# Shaping a minibinder against a bacterial 5-formyltetrahydrofolate cyclo-ligase

The target is a bacterial 5-formyltetrahydrofolate cyclo-ligase, an enzyme of folate metabolism, and the starting design is a 66-residue helical minibinder.

Target sequence: MTKDQLRKKILEERLALSLERVHSLSLTIQEKIVLLPLWKKAQRVGLYSPVKNEVETRFLFTKALEEAKNVYFPRVEQGVQYYEVNDPADLQKGAWGVLEPKHGCVTLPPNTRLDLVIIPGIGFSSQGFRLGYGRGFYDRFLTSFTGATMGLAYEFQMIPSIPIDLWDCRLQYVMTEKKEYVF

Starting design: MEDISEELLNPEKIDADAYRRLVAIIFERIREEAEKRGMDEEEKRKLYNELWLEYLKLIREYRRRR

Structure prediction before any mutation:
Amino acid sequence: MTKDQLRKKILEERLALSLERVHSLSLTIQEKIVLLPLWKKAQRVGLYSPVKNEVETRFLFTKALEEAKNVYFPRVEQGVQYYEVNDPADLQKGAWGVLEPKHGCVTLPPNTRLDLVIIPGIGFSSQGFRLGYGRGFYDRFLTSFTGATMGLAYEFQMIPSIPIDLWDCRLQYVMTEKKEYVF
Amino acid sequence: MEDISEELLNPEKIDADAYRRLVAIIFERIREEAEKRGMDEEEKRKLYNELWLEYLKLIREYRRRR
């Protein structure tokens, strides 16, 4: 099965989830994450704004603010660029109707990196490879990234294998509503 | 709604159960609006995002008073 055939199959199933089901499954996933030593230790955390029924990150955002973490959200135009969000007023509706950092937000300082980056995808292999939308944005970011990486997925997004390109990067972890995957 | 309890506005006490109660309040407001005027799934999603942003503003306001 090609990457495009896998994307179509998995995305169709994800889009069929009701809004209520997305919230329920997403909370189960996020509850497990906030209990991990990996989360508790992370000071600089990259989150994402979900699209197309992706696992939600709103509970993580709430907990990160509560725990006084430095929180970053991406804008995805020519690549993934993270901007600090310390206050709900720093967010605005983006082109897709999802929240993104306002243009006045600052990026990470030079020689600074996220301790933990939370990453979306369409699918994840049992070896830790991510199937994205095909633009390579996260793969380019991840090439030089040395912090912890965790994908969020519903269990049906876990697949035995995906076709791997030379630039594809492995994640360290994936969390589903069923279990934590460590690679 | 202004009936959001102090527990739901205190970030130091938000556990998964408190979060579920907040989400239930948001879904009830969406359900009420959908009964009034009908809404497709995209409209419901947009309203959810707006209500969630209101909640975040309330948490910020509560923290500033502390």

The binder sits on its second and third helices. On helix 2, Ile14 touches target Thr62 and Lys63, Ala16 meets target Glu31, and Tyr19 rests on target Leu27 and Phe59. Binder Arg20 forms a salt bridge with target Glu31, while Phe27 lies against target Leu19, Glu20 and His23. On helix 3, Tyr48, Asn49 and Trp52 gather around target Arg58, Leu56 covers target Phe61 and Pro88, and Arg60 pairs with target Asp87.

Every structure and outcome here comes from computer prediction, with nothing measured at the bench. Each variant is compared with the reference, the best design so far. Swaps always name binder residues.

## 1. Positions 13, 20 and 60

With p.Lys13Asp, p.Arg20Met and p.Arg60Lys, affinity for the target is predicted to decrease. No reliable pose emerges. In the reference, Lys13 only grazes target Glu66, but the arginines form salt bridges to target Glu31 and Asp87. Methionine has no charge, and lysine offers fewer hydrogen bonds than arginine. Weaker charge pairing is a plausible cause, though no swap can be singled out.

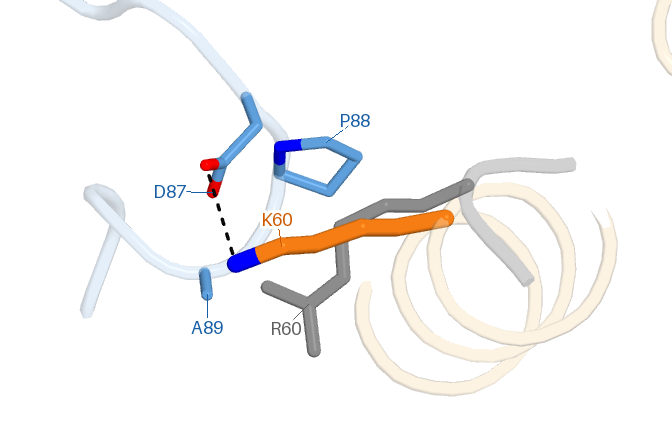
The p.Arg60Lys swap near target Asp87, Pro88 and Ala89, with the old side chain gray, the new one orange and target residues blue. These views use one predicted model apiece and draw its polar contacts as dashes; the text goes by what most predictions agree on, which may be fewer bonds.

## 2. Positions 27, 48 and 56

Should p.Phe27Leu, p.Tyr48Arg and p.Leu56Val be made, predicted recognition of the target stays about the same. The smaller residues cover less: binder Leu27 loses target His23, and Val56 loses target Phe61. Binder Arg48 leaves target Arg58 to lie against target Leu19 and form a salt bridge with target Glu56. Gains and losses may cancel, and the reference stands.

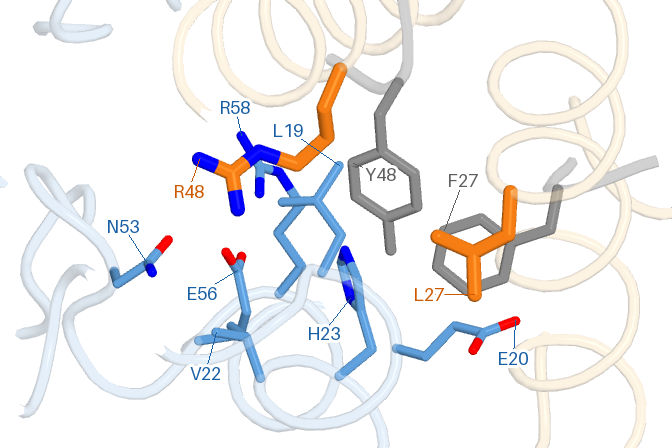
The p.Tyr48Arg and p.Phe27Leu swaps among target Leu19, Glu20, His23, Glu56 and Arg58.

## 3. Position 52

With p.Trp52Asp, the binder's modelled hold on the target is essentially unchanged. Tryptophan lies against target Arg58; aspartate keeps that contact and adds a salt bridge, while binder Asn49 loses its hydrogen bond to the same arginine. An exposed arginine can partner either an aromatic face or a carboxylate, which may explain the tolerance. Trp52 stays.

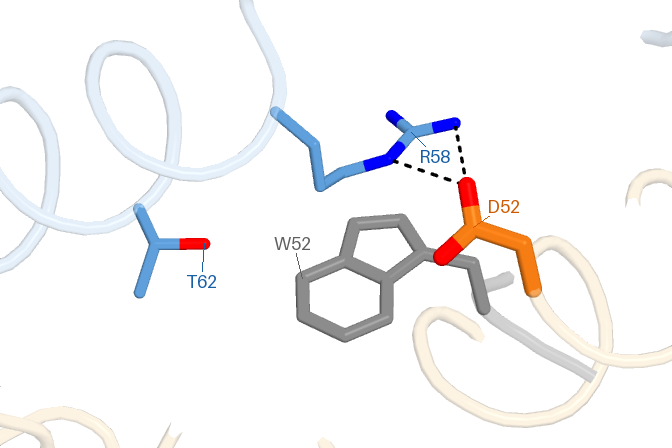
The p.Trp52Asp swap beside target Arg58 and Thr62.

## 4. Position 19

The variant carrying p.Tyr19Leu is predicted to bind more weakly than the reference. The tyrosine ring spans target Leu27 and Phe59, whereas the leucine variant has no dependable pose. Because this swap comes alone, it suggests that hydrophobicity is not enough here and that the patch needs a ring's reach and breadth.

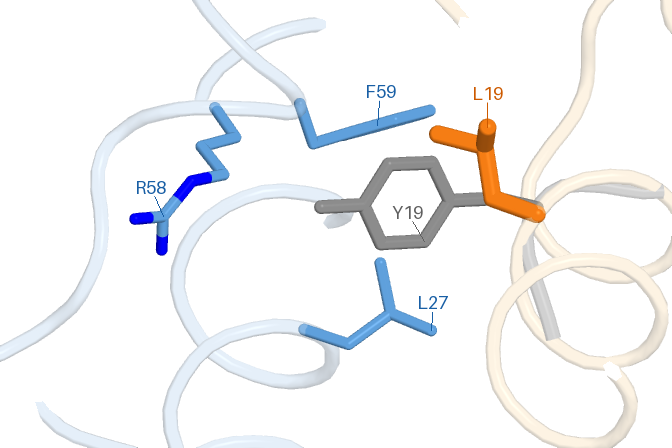
The p.Tyr19Leu swap near target Leu27, Arg58 and Phe59.

## 5. Positions 19, 44 and 64

The combination of p.Tyr19Trp, p.Lys44Glu and p.Arg64Tyr is expected to be about as effective as the reference. Tryptophan keeps target Leu27 and Phe59 and extends to target Arg58 and Thr62, consistent with a preference for aromatics. Position 44 brushes target Leu19 before and after, and position 64 makes no lasting contact. The added contacts bring no net gain, and the swaps are dropped.

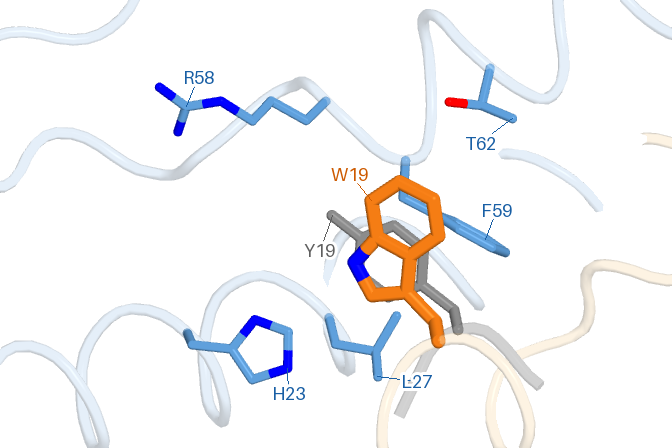
The p.Tyr19Trp swap against target His23, Leu27, Arg58, Phe59 and Thr62.

## 6. Positions 48, 56 and 59

After p.Tyr48Lys, p.Leu56Lys and p.Ile59Phe, predicted affinity falls sharply. The model cannot place this binder with confidence. Lysines replace the tyrosine beside target Arg58 and the leucine on target Phe61 and Pro88, while Ile59 has no consistent contact to lose. Charge on the nonpolar patch is a likely culprit, especially since arginine at 48 is tolerated in variant 2, but this remains an inference.

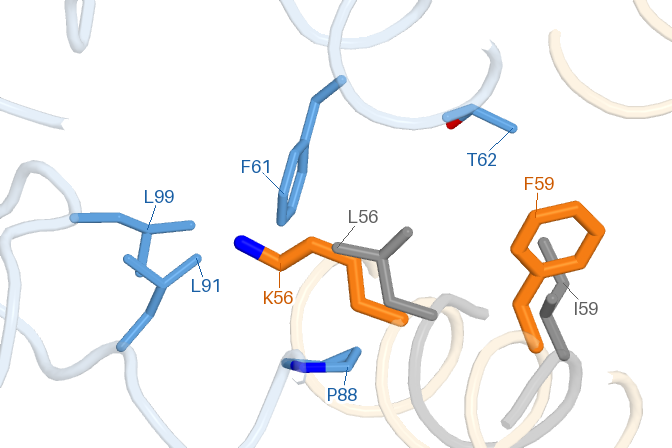
The p.Leu56Lys and p.Ile59Phe swaps, laid onto the reference pose near target Phe61, Thr62, Pro88, Leu91 and Leu99.

## 7. Positions 14, 19 and 64

Should p.Ile14Lys, p.Tyr19Met and p.Arg64Tyr be made, recognition is predicted to deteriorate. No trustworthy pose results. The variant gives up the isoleucine on target Thr62 and the ring on target Leu27 and Phe59. Tyr64 also appears in the neutral variant 5, so suspicion falls on the other swaps, and the loss of the ring echoes variant 4.

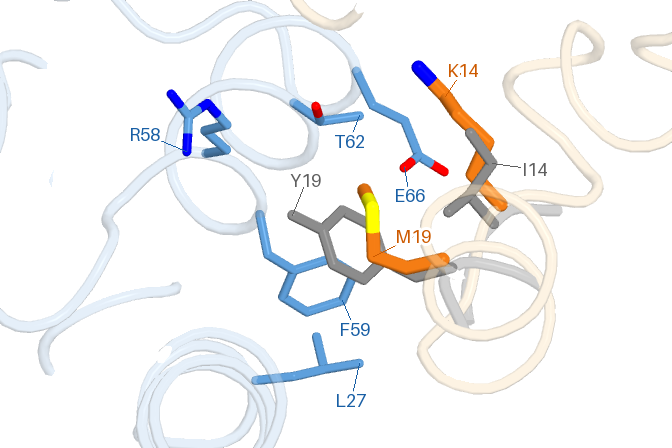
The p.Tyr19Met and p.Ile14Lys swaps near target Leu27, Arg58, Phe59, Thr62 and Glu66.

## 8. Positions 19, 20 and 49

With p.Tyr19Asn, p.Arg20Phe and p.Asn49Gln, the modelled hold loosens greatly. The binder's placement is uncertain, so only the old contacts can guide us. Small, polar asparagine is a poor match for target Leu27 and Phe59, phenylalanine cannot form the salt bridge to target Glu31, and glutamine lengthens the side chain that bonds to target Arg58. Any of these could contribute.

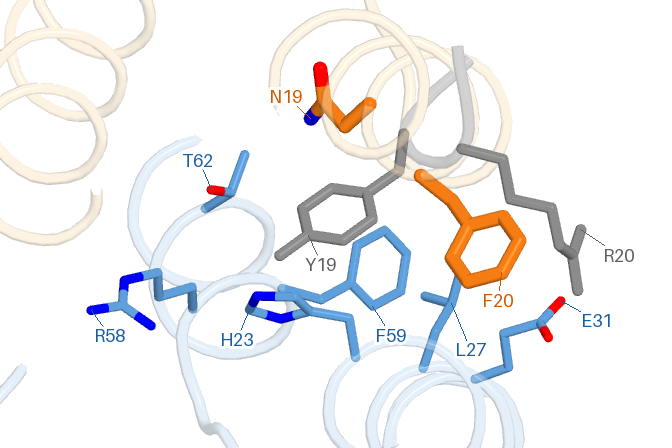
The p.Arg20Phe and p.Tyr19Asn swaps, laid onto the reference pose near target His23, Leu27, Glu31, Arg58, Phe59 and Thr62.

## 9. Position 15

The variant carrying p.Asp15Ala is predicted to bind more strongly, and becomes the reference. Aspartate only skims target Phe59, and alanine skims both it and target Lys63, which explains little. Elsewhere, binder Glu12 gains target Leu35, Tyr19 gains target Thr62, and Asn49 bonds to the backbone of target Gly97. Alanine favors helices and removes a charge near a nonpolar surface, so it may help the binder settle.

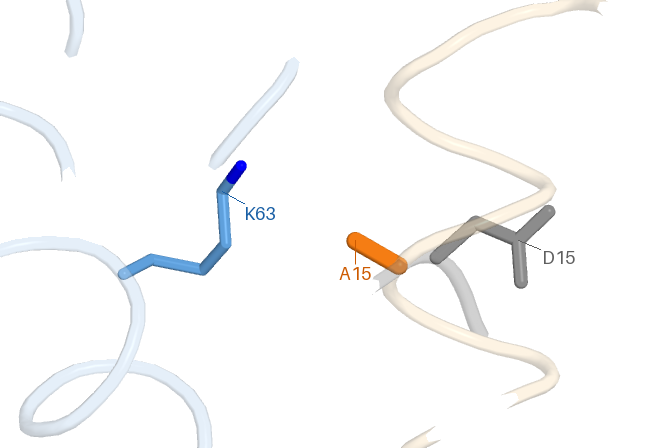
The p.Asp15Ala swap beside target Lys63.

## 10. Positions 45, 49 and 60

The combination of p.Arg45Gly, p.Asn49Ser and p.Arg60Gln is predicted to be a weaker binder than the new reference. Glycine loses the hydrogen bond to target Asn53 and may destabilize helix 3. Serine keeps target Arg58 but no longer reaches target Gly97 or Leu99. Glutamine retains target Pro88 while losing target Leu65 and the Asp87 salt bridge. Binder Glu41 also comes close to the like charge of target Glu20. These costs cannot be separated here.

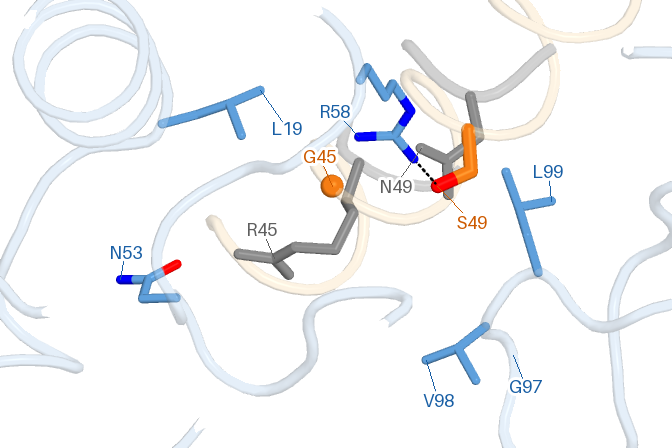
The p.Asn49Ser and p.Arg45Gly swaps near target Leu19, Asn53, Arg58, Gly97 and Leu99.

## 11. Positions 31, 50 and 60

With p.Arg31Lys, p.Glu50Phe and p.Arg60Gln, affinity is expected to drop steeply. No credible pose is found. In the reference, these positions form salt bridges to target Glu20, Lys93 and Asp87, respectively. Lysine keeps its charge, but phenylalanine and glutamine have none, so the combined loss of charge pairs may be responsible.

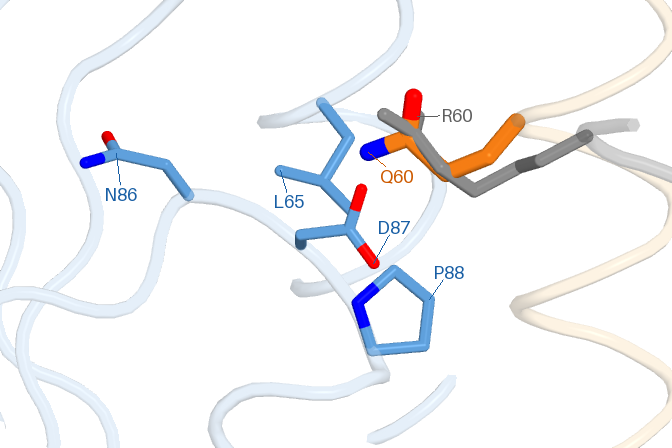
The p.Arg60Gln swap near target Leu65, Asn86, Asp87 and Pro88.

## 12. Positions 16, 23 and 41

Should p.Ala16Leu, p.Val23Glu and p.Glu41Gln be made, predicted recognition improves, and all are carried forward. Leucine keeps alanine's contacts with target Glu31 and Phe59 and also reaches target Leu27. Binder Glu23 turns a glancing contact with target His23 into a hydrogen bond. Gln41 bonds to the backbone of target Leu19, whose carbonyl could accept a hydrogen from an amide but not from a carboxylate. Each change looks useful, though none is tested alone.

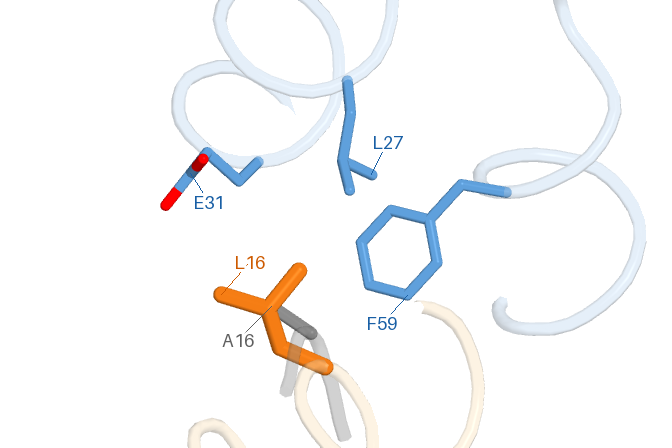
The p.Ala16Leu swap against target Leu27, Glu31 and Phe59.

## 13. Position 46

With p.Lys46Glu, the predicted hold is about unchanged. Lysine brushes target Trp96 and Gly97, and glutamate brushes these and target Lys93 without forming a salt bridge. The position seems too peripheral for its charge to matter, and the reference stands.

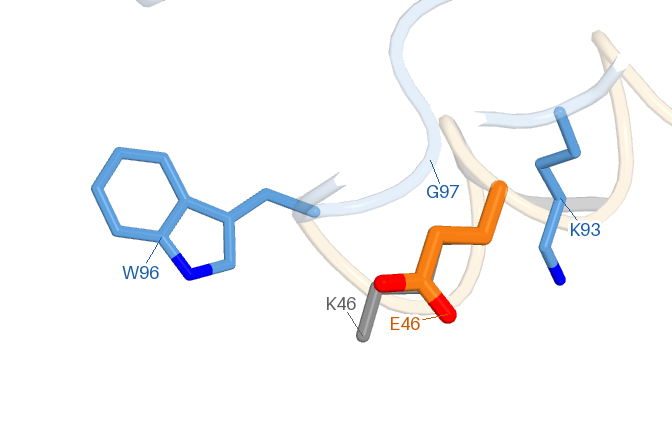
The p.Lys46Glu swap near target Lys93, Trp96 and Gly97.

## 14. Position 27

The variant carrying p.Phe27Met is predicted to bind more weakly than the reference. Methionine keeps target Leu19 and His23 but loses target Glu20, and binder Arg45 slips off target Leu19. The ring may cover this surface better, although leucine's acceptance in variant 2 suggests that the preference depends on context.

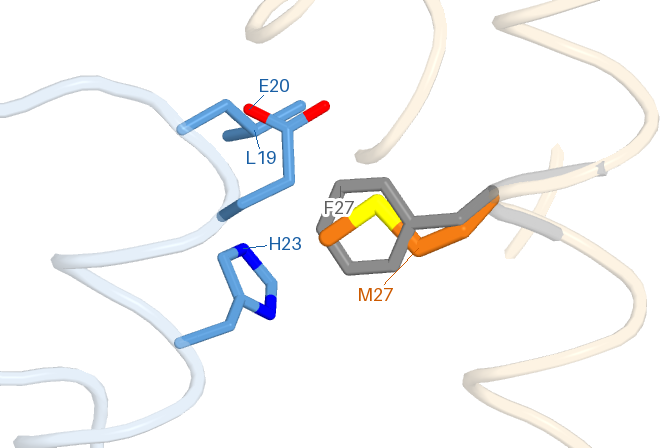
The p.Phe27Met swap against target Leu19, Glu20 and His23.

## 15. Positions 46, 56 and 57

The combination of p.Lys46Glu, p.Leu56Phe and p.Lys57Thr is predicted to be a stronger binder, and becomes the reference. Where leucine now touches only target Pro88, phenylalanine also covers target Phe61, Thr62 and Leu65. Glu46 makes no persistent contact and is neutral alone, while Thr57, like the lysine it replaces, only grazes the target around Ala89. Binder Tyr48 gains a hydrogen bond to target His23. Fuller packing at 56 is the likeliest explanation, but it is not isolated.

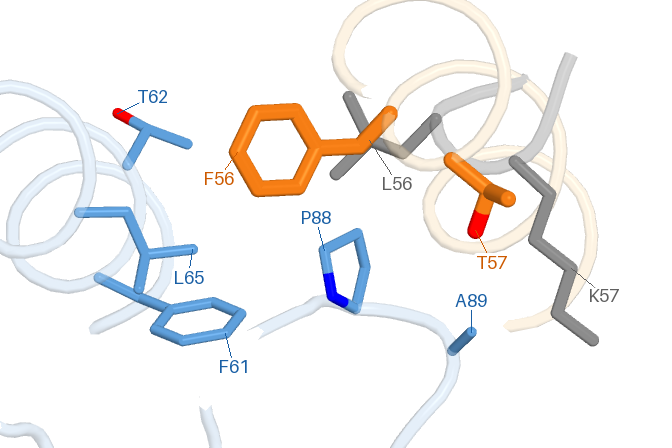
The p.Leu56Phe and p.Lys57Thr swaps near target Phe61, Thr62, Leu65, Pro88 and Ala89.

## 16. Positions 27, 29 and 49

After p.Phe27Met, p.Arg29Lys and p.Asn49Ser, affinity is predicted to stay roughly put. Methionine again loses target Glu20, serine loses target Gly97 and Leu99, and position 29 has no stable contact either way. The contacts do not explain why methionine is tolerated here but not in variant 14. The swaps are not kept.

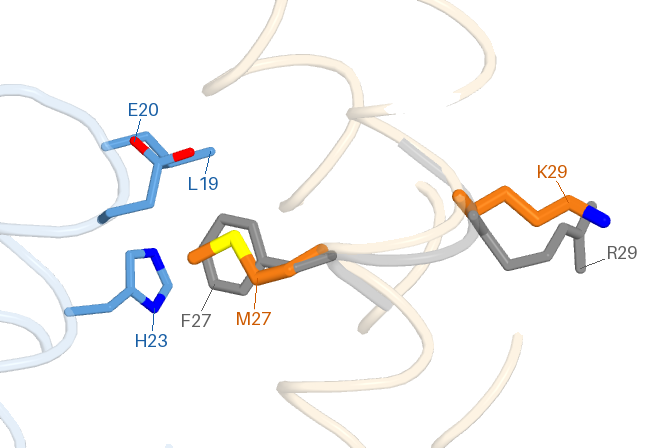
The p.Phe27Met and p.Arg29Lys swaps, with target Leu19, Glu20 and His23.

## 17. Position 49

Should p.Asn49Ser be made alone, predicted recognition continues much as before. Serine preserves the hydrogen bond to target Arg58 while giving up target Gly97 and Leu99. Those contacts appear dispensable in this design, which hints that the other swaps drive the loss in variant 10. Asn49 stays.

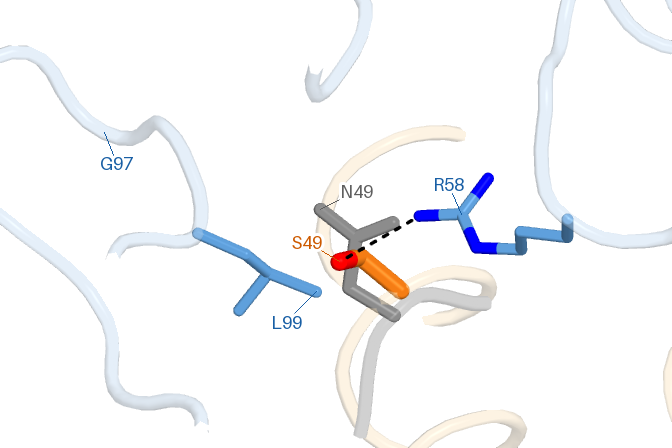
The p.Asn49Ser swap near target Arg58, Gly97 and Leu99.

## 18. Positions 48, 53 and 64

With p.Tyr48His, p.Leu53Gln and p.Arg64His, the modelled hold loosens drastically. No convincing pose remains. In the reference, Tyr48 bonds to target His23 and lies against target Arg58, Leu53 covers target Pro88 and Leu91, and Arg64 now pairs with target Asp87. Histidine is shorter than tyrosine and mostly uncharged, and glutamine brings polarity to a nonpolar patch, so the damage may be shared.

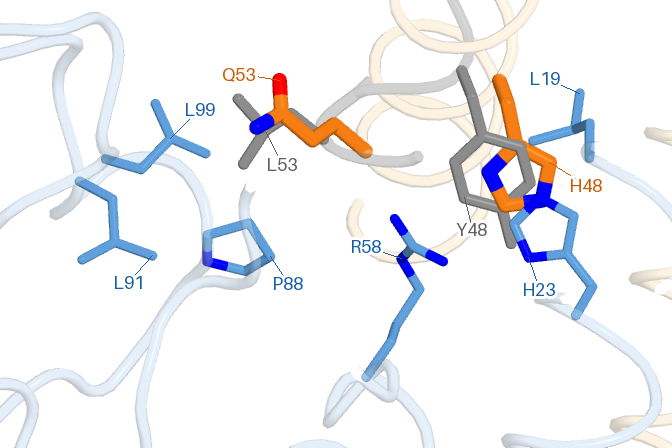
The p.Tyr48His and p.Leu53Gln swaps near target Leu19, His23, Arg58, Pro88, Leu91 and Leu99.

## The final design and what the target favors

Variant 15 is the overall best, carrying p.Asp15Ala, p.Ala16Leu, p.Val23Glu, p.Glu41Gln, p.Lys46Glu, p.Leu56Phe and p.Lys57Thr. It is predicted to bind far better than the start, with a confidently modelled interface.

Final design: MEDISEELLNPEKIALDAYRRLEAIIFERIREEAEKRGMDQEEKRELYNELWLEYFTLIREYRRRR

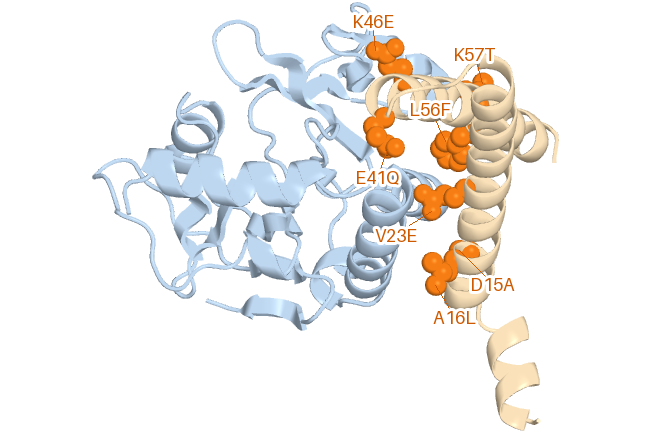
The whole final complex, with the target pale blue, the binder pale orange and side chains that differ from the start as orange spheres.

The predictions favor good coverage of the target's nonpolar patches. Target Leu27 and Phe59 suit an aromatic at binder position 19, with leucine at 16 and alanine rather than aspartate at 15. Target Phe61, Leu65, Pro88 and Leu91 suit phenylalanine at 56 and leucine at 53. Phenylalanine is the safest choice at 27, over target Leu19, Glu20 and His23.

Around these patches, the favored designs keep binder Arg20 for target Glu31, Glu50 for target Lys93, and Arg60 for target Asp87. They add Glu23 for target His23 and Gln41 for the backbone of target Leu19. Most of this evidence comes from grouped swaps. Near target Arg58 there is latitude: asparagine or serine at 49, tryptophan or aspartate at 52, and tyrosine or possibly arginine at 48. Position 46 takes either charge.

The predictions argue most directly against losing the ring at 19. More tentatively, they discourage polar or charged side chains at 53 and 56, and the replacement of Arg20 or Arg60.